# Reading a nanobody interface, side chain by side chain

The target is a putative transmembrane protein from Alphaproteobacteria, possibly just one domain of it. Its binding site combines helices, a strand and loops.

Target: MLSALNTARRSDGQGPLVISESLCRAALSHARDLAGQGLVGHRGTDGSTPAMRAPRTGFDGRVLGEVVARAPDHEVSVLRDWLDQPESRAVLLDPQARQMGVARHVTPDGMGWWVLLVGTGGDQG

Starting nanobody: QVQLVESGGGLVQAGGTLKLSCAASGSISRFDGMAWYRQAPGKQRELVASIYSNDNTYYADSVKGRFTISKDNAENTLYLRMNSLKPEDTAVYYCKADRMDGSRSSGYWGQGTQVTVSS

Numbering is sequential along each chain rather than following an antibody scheme, and CDR1 to CDR3 are the nanobody's binding loops. Every structure and binding outcome here is computed, not measured. Each variant is made from the running best and compared with it.

## Around the target's Met52 and Arg43

Problem: Binder Ala35 in CDR1 rests against target Met52. What does A35W do?

Solution: The variant is predicted to bind more weakly. Tryptophan keeps that contact and reaches target Ala51, but binder Gln44 loses its hydrogen bond to target Asp60. The bulky ring may shift the fit.

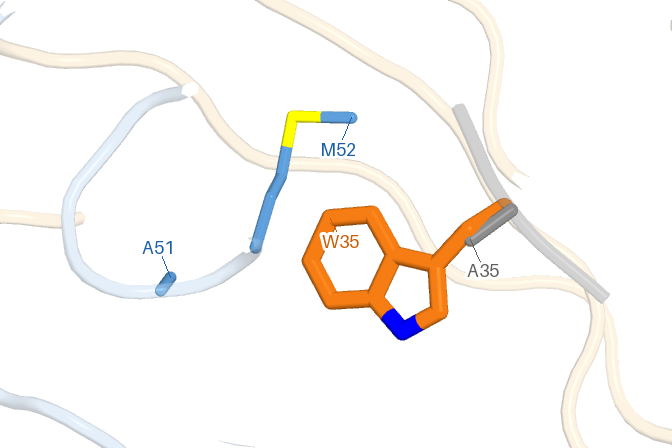
A35W beside target Ala51 and Met52, with the old side chain gray, the new one orange and target residues blue. In every panel, a dashed line is a polar contact in that particular model; the description keeps to bonds found in a majority of the models.

Problem: What happens when Y52F and Y58T change two CDR2 tyrosines?

Solution: The modelled interaction gets much weaker. Phe52 still lies against target Asp46, Gly47, Ser48 and Met52, but lacks the hydroxyl that bonded to target Arg56. Thr58 loses the tyrosine's packing on that same arginine. Either loss could matter.

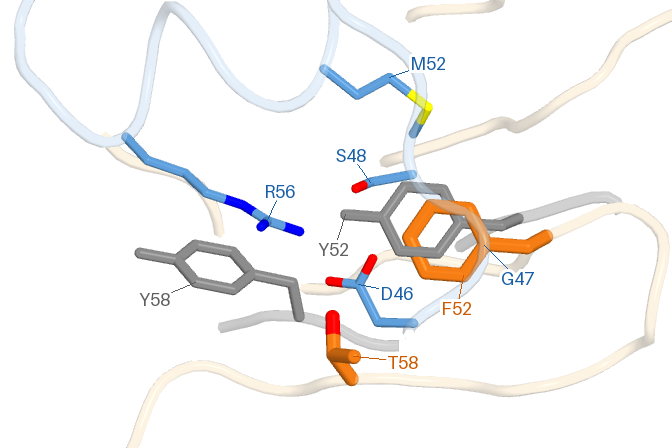
Y52F and Y58T with target Asp46, Gly47, Ser48, Met52 and Arg56.

Problem: How does D32E in CDR1 fare alongside R104I in CDR3?

Solution: Predicted binding is far weaker, and no reliable pose emerges. Previously, binder Asp32 formed a salt bridge with target Arg43, and binder Arg104 formed one with target Asp94. Glutamate lengthens one charged side chain and isoleucine removes the other charge, but their effects cannot be separated.

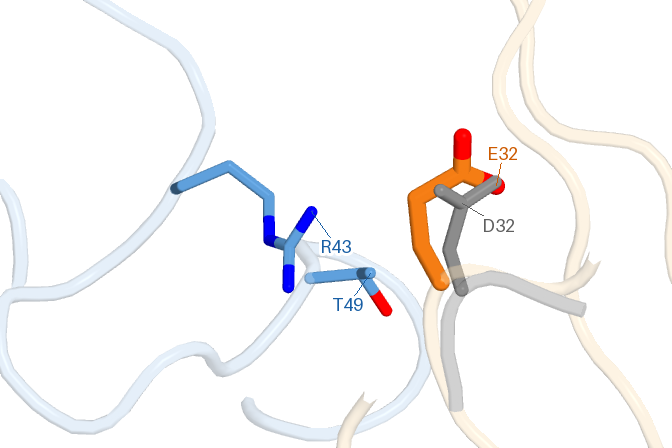
D32E near target Arg43 and Thr49.

## CDR3 beside the target's His42 and Glu87

Problem: Binder Ser103 hydrogen-bonds to target His42 and Glu87. What follows from S103H?

Solution: This variant is predicted to bind more tightly and becomes the running best. Histidine gives up the bonds to Glu87 but keeps the one to His42 and a backbone pairing with target Glu66. It now packs against target His42 and Ser88 as well as Glu87, so a polar ring probably fills this space better.

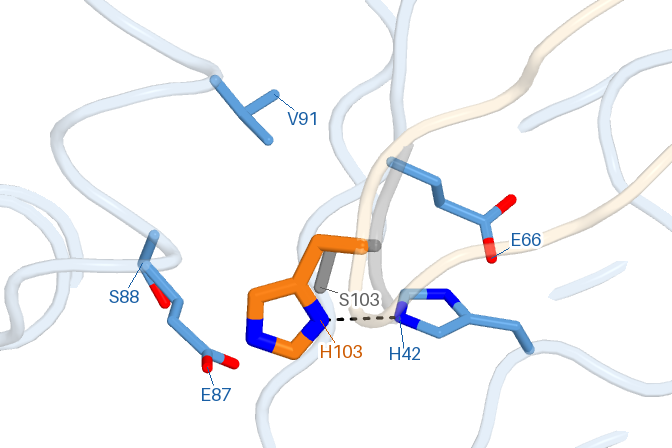
S103H among target His42, Glu66, Glu87, Ser88 and Val91.

Problem: What does G102L do next door?

Solution: Predicted binding is about the same, so the binder keeps Gly102. Glycine grazes target His42, whereas leucine leans on target Glu87. A hydrophobic group may gain little from that charged neighbour.

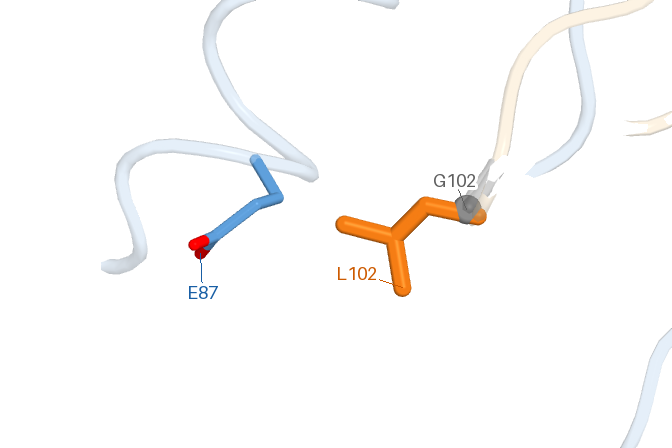
G102L beside target Glu87.

## CDR2 and its surroundings

Problem: What is the effect of Y58I alone?

Solution: The modelled interaction weakens sharply. Tyrosine packs against target Arg56, while isoleucine only brushes it and target Asp46. Binder Ala35 and Leu47 also lose their packing, despite new contacts from CDR3. A flat ring likely suits the arginine better than a branched chain.

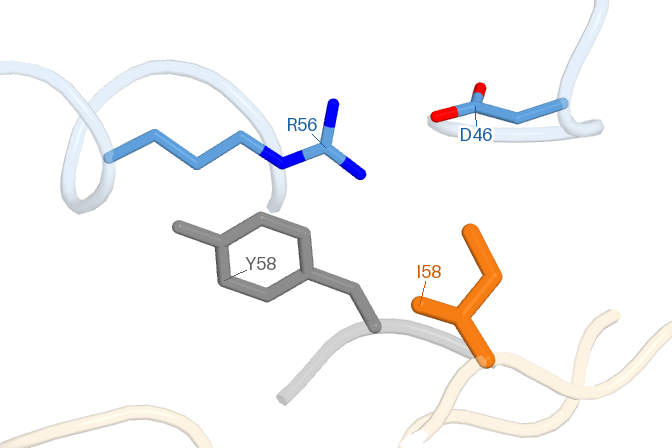
Y58I near target Asp46 and Arg56.

Problem: How does the binder respond to G33V with N56Y?

Solution: It is predicted to bind far more weakly, with no trustworthy pose. In the running best, binder Gly33 skims target Met52, and binder Asn56 hydrogen-bonds to the backbone of target Asp46. Both substitutions add bulk, so crowding is plausible but unconfirmed.

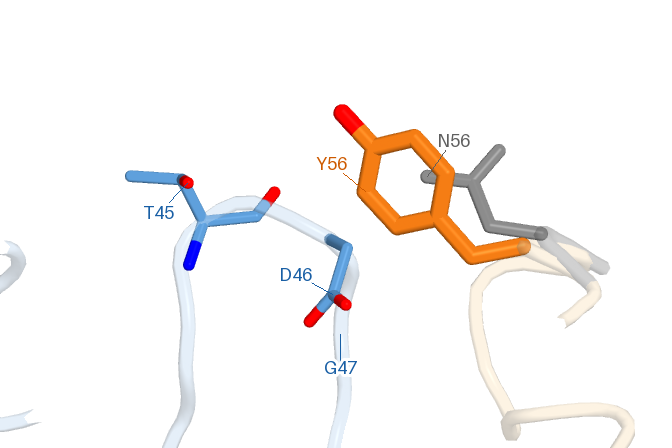
N56Y laid onto the earlier pose, near target Thr45, Asp46 and Gly47.

Problem: Binder Ser53 hydrogen-bonds to target Arg43. What does S53D change?

Solution: Predicted binding hardly moves, and Ser53 stays. Aspartate makes a salt bridge with Arg43, but binder Asp32 loses its backbone-mediated hydrogen bond to that residue. The gain and loss may cancel.

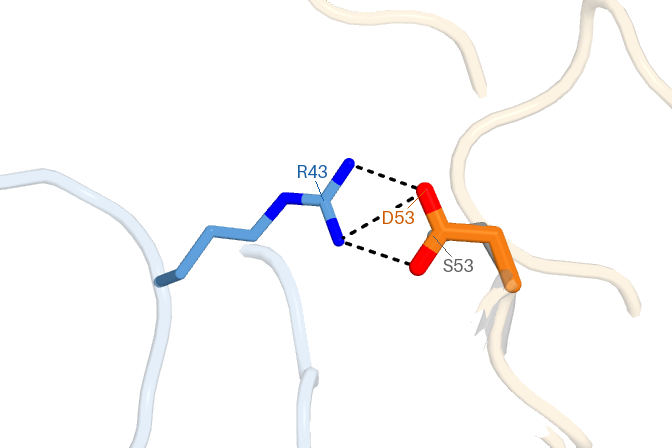
S53D beside target Arg43.

Problem: What comes of S50K in CDR2?

Solution: Modelled binding falls steeply, and the pose is uncertain. Binder Ser50 only just reaches target Met52. A long, charged lysine may be hard to accommodate beside that nonpolar side chain.

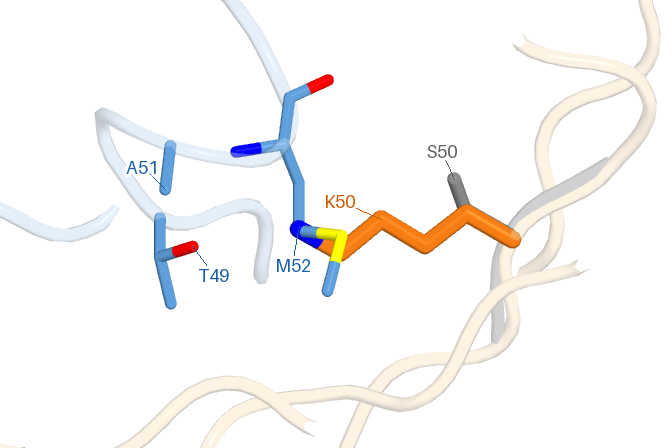
S50K laid onto the earlier pose, near target Thr49, Ala51 and Met52.

## CDR3 near the target's Thr49 and Ala90

Problem: What does reversing a charge with D98R do?

Solution: The variant is predicted to bind much more weakly and has no dependable pose. Binder Asp98 hydrogen-bonds to target Thr49 and lies against target Met52. The much longer arginine probably cannot reproduce that arrangement.

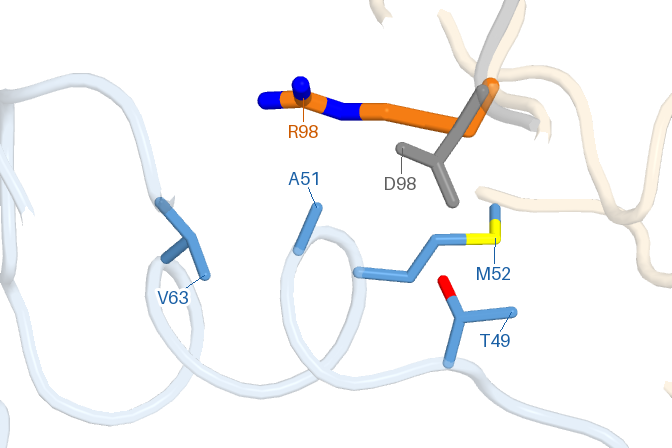
D98R near target Thr49, Ala51, Met52 and Val63.

Problem: And what about R104K, which keeps its charge?

Solution: The modelled interaction is essentially unchanged, so the binder retains Arg104. Lysine packs on target Ala90 and Val91, but loses the salt bridge to target Asp94 and the bond to Ala90's backbone. Those polar links appear replaceable.

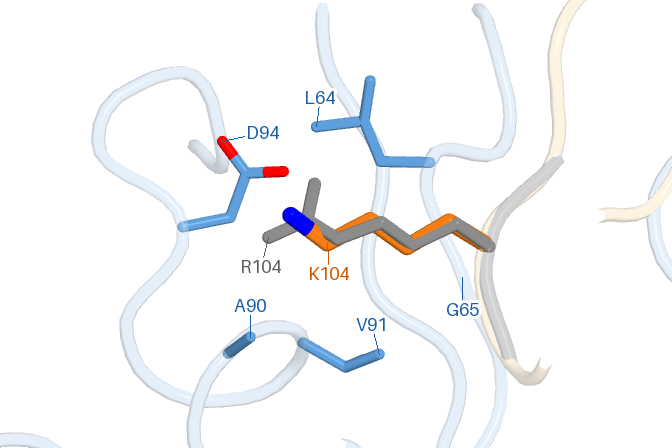
R104K with target Leu64, Gly65, Ala90, Val91 and Asp94.

## The target's Asp46 loop and Arg56

Problem: N54Q lengthens a CDR2 side chain by one carbon. What results?

Solution: Predicted binding becomes much weaker. Binder Asn54 hydrogen-bonds to the backbone of target Asp46, whereas glutamine finds no lasting contact. Binder Ser53 also loses its bond to target Arg43. Exact reach seems to matter here.

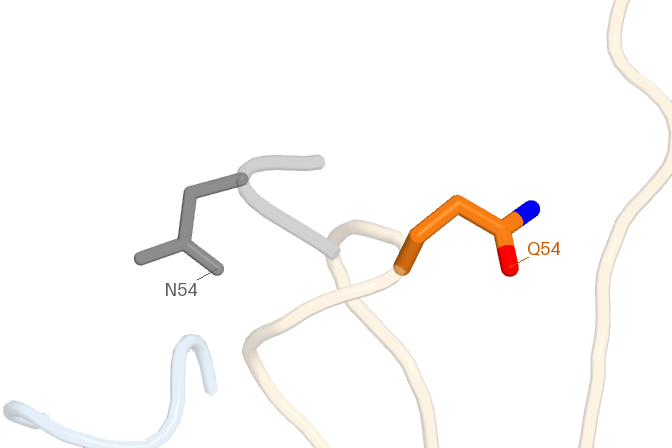
N54Q, with the old binder laid onto the new pose and no target residue close enough to draw.

Problem: How do N56G and M100Y fare together?

Solution: The modelled interaction gets far weaker. Gly56 loses the hydrogen bond to target Asp46. Tyr100 touches the same target residues as methionine did, His42, Thr49 and Pro50, but binder His103 loses its bond to His42. Either substitution could be responsible.

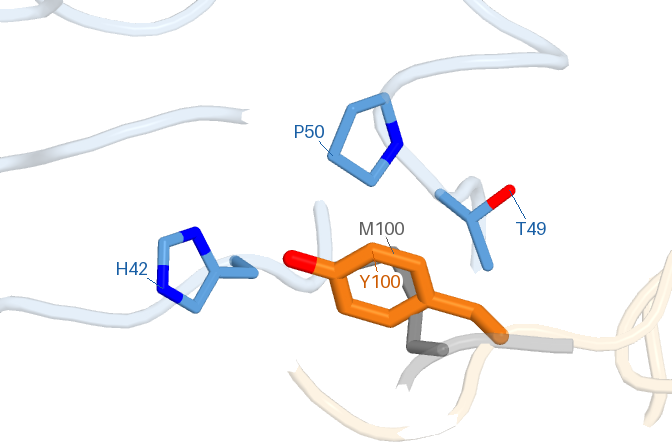
M100Y against target His42, Thr49 and Pro50.

Problem: What happens when Y52F is paired with N56D?

Solution: This pair is predicted to bind far more weakly, without a credible pose. Phenylalanine lacks the hydroxyl that bonded to target Arg56. Aspartate replaces the amide that bonded to target Asp46 with a like charge. Both are plausible causes.

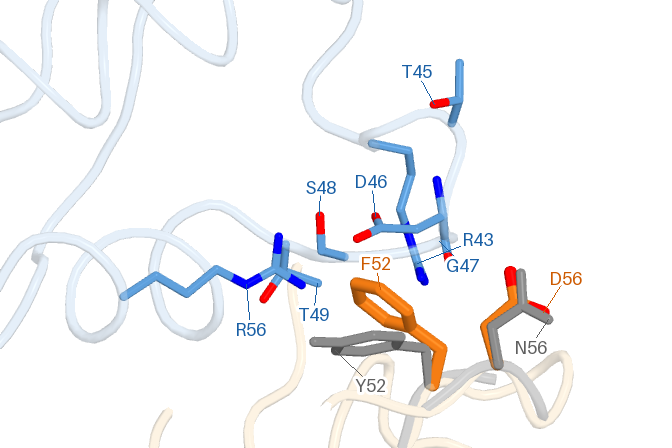
Y52F and N56D laid onto the earlier pose, near target Arg43, Asp46, Gly47 and Arg56.

Problem: Y58E puts an acid near target Arg56. How does it do?

Solution: Modelled binding is much weaker. Glutamate forms a salt bridge with Arg56 but sits near the negative target Asp46, and binder Ala35, Tyr37 and Leu47 lose their packing on target Met52 and Pro55. Since uncharged isoleucine also fares poorly, the missing ring is the likelier shared cause.

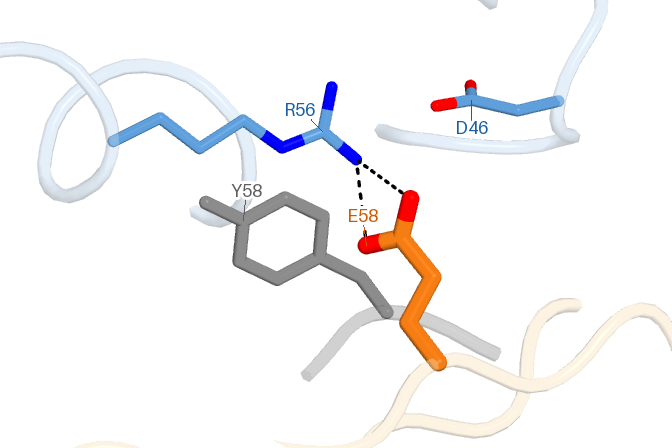
Y58E with target Asp46 and Arg56.

## CDR3 near the target's Arg62 and Met52

Problem: Neither binder Arg99 nor Gly107 has a steady target contact. What do R99Y and G107D do?

Solution: The modelled interaction gets stronger, making this the running best. Asp107 packs against the oppositely charged target Arg62, while Tyr99 still makes no lasting contact. Binder Asp32 and Asp98 gain packing on target Thr49, although Asp32 loses a hydrogen bond and binder Arg104 loses some packing. The gain belongs to the pair, since neither substitution is tested alone.

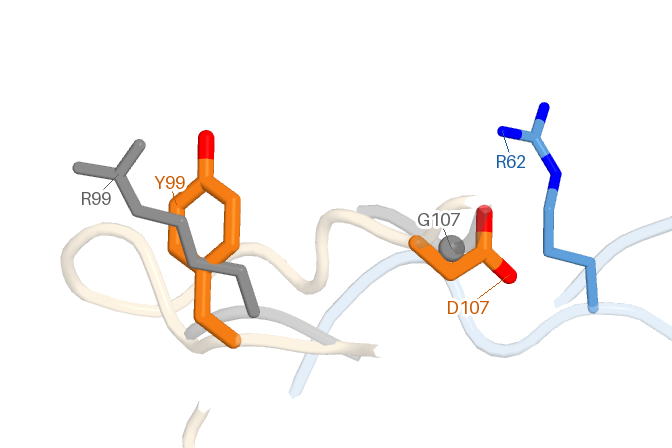
G107D and R99Y, with target Arg62.

Problem: What does D98T do in this setting?

Solution: It is predicted to bind more weakly and is not kept. Threonine still touches target Met52 but loses aspartate's hydrogen bond and packing with target Thr49. As with arginine, the likely cost is losing a well-placed acceptor.

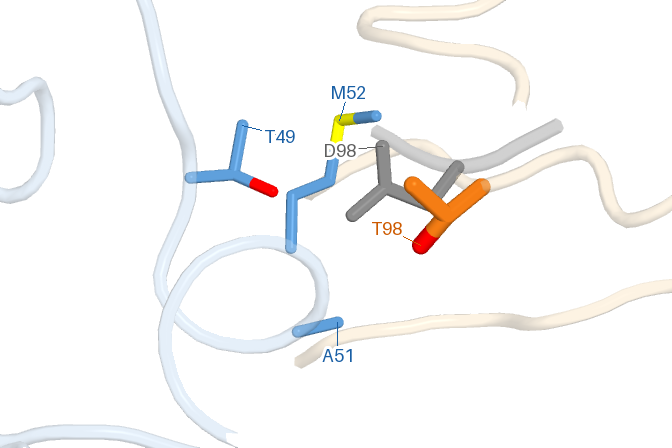
D98T near target Thr49, Ala51 and Met52.

## What this target wants

The best design overall carries S103H, R99Y and G107D. It is predicted to bind far more tightly than the starting nanobody, with a confidently modelled interface.

Final nanobody: QVQLVESGGGLVQAGGTLKLSCAASGSISRFDGMAWYRQAPGKQRELVASIYSNDNTYYADSVKGRFTISKDNAENTLYLRMNSLKPEDTAVYYCKADYMDGHRSSDYWGQGTQVTVSS

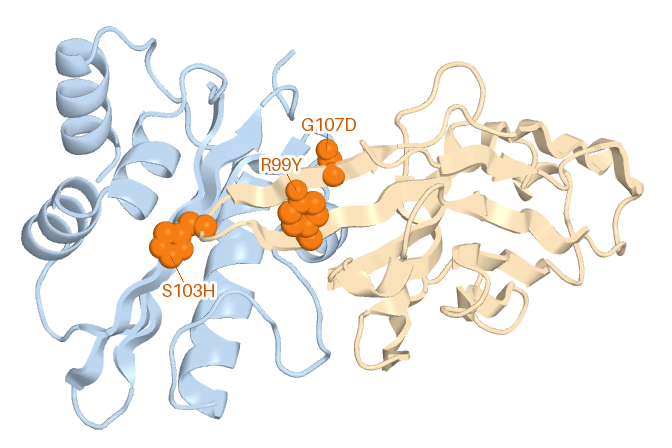
The final complex, target pale blue and binder pale orange, with side chains that differ from the start as orange spheres.

In CDR2, the predictions favor an aromatic Tyr58 against target Arg56 and a short amide, Asn54, at the backbone of target Asp46. Binder Tyr52 and Asn56 also look worth keeping, as do Asp32 and Met100 in the other loops, though these are changed only in pairs.

In CDR3, they favor Asp98 bonding to target Thr49 and the polar ring of His103 among target His42, Glu87 and Ser88. Binder Tyr99 and Asp107 are favored together, with the aspartate beside target Arg62. Binder positions 53, 102 and 104 tolerate the single substitutions tried.

The predictions argue against large side chains at binder positions 35 and 50, near target Met52, and against lengthening Asn54 or trading Tyr58's ring for a salt bridge. A new contact is worth little if it costs the ones around it.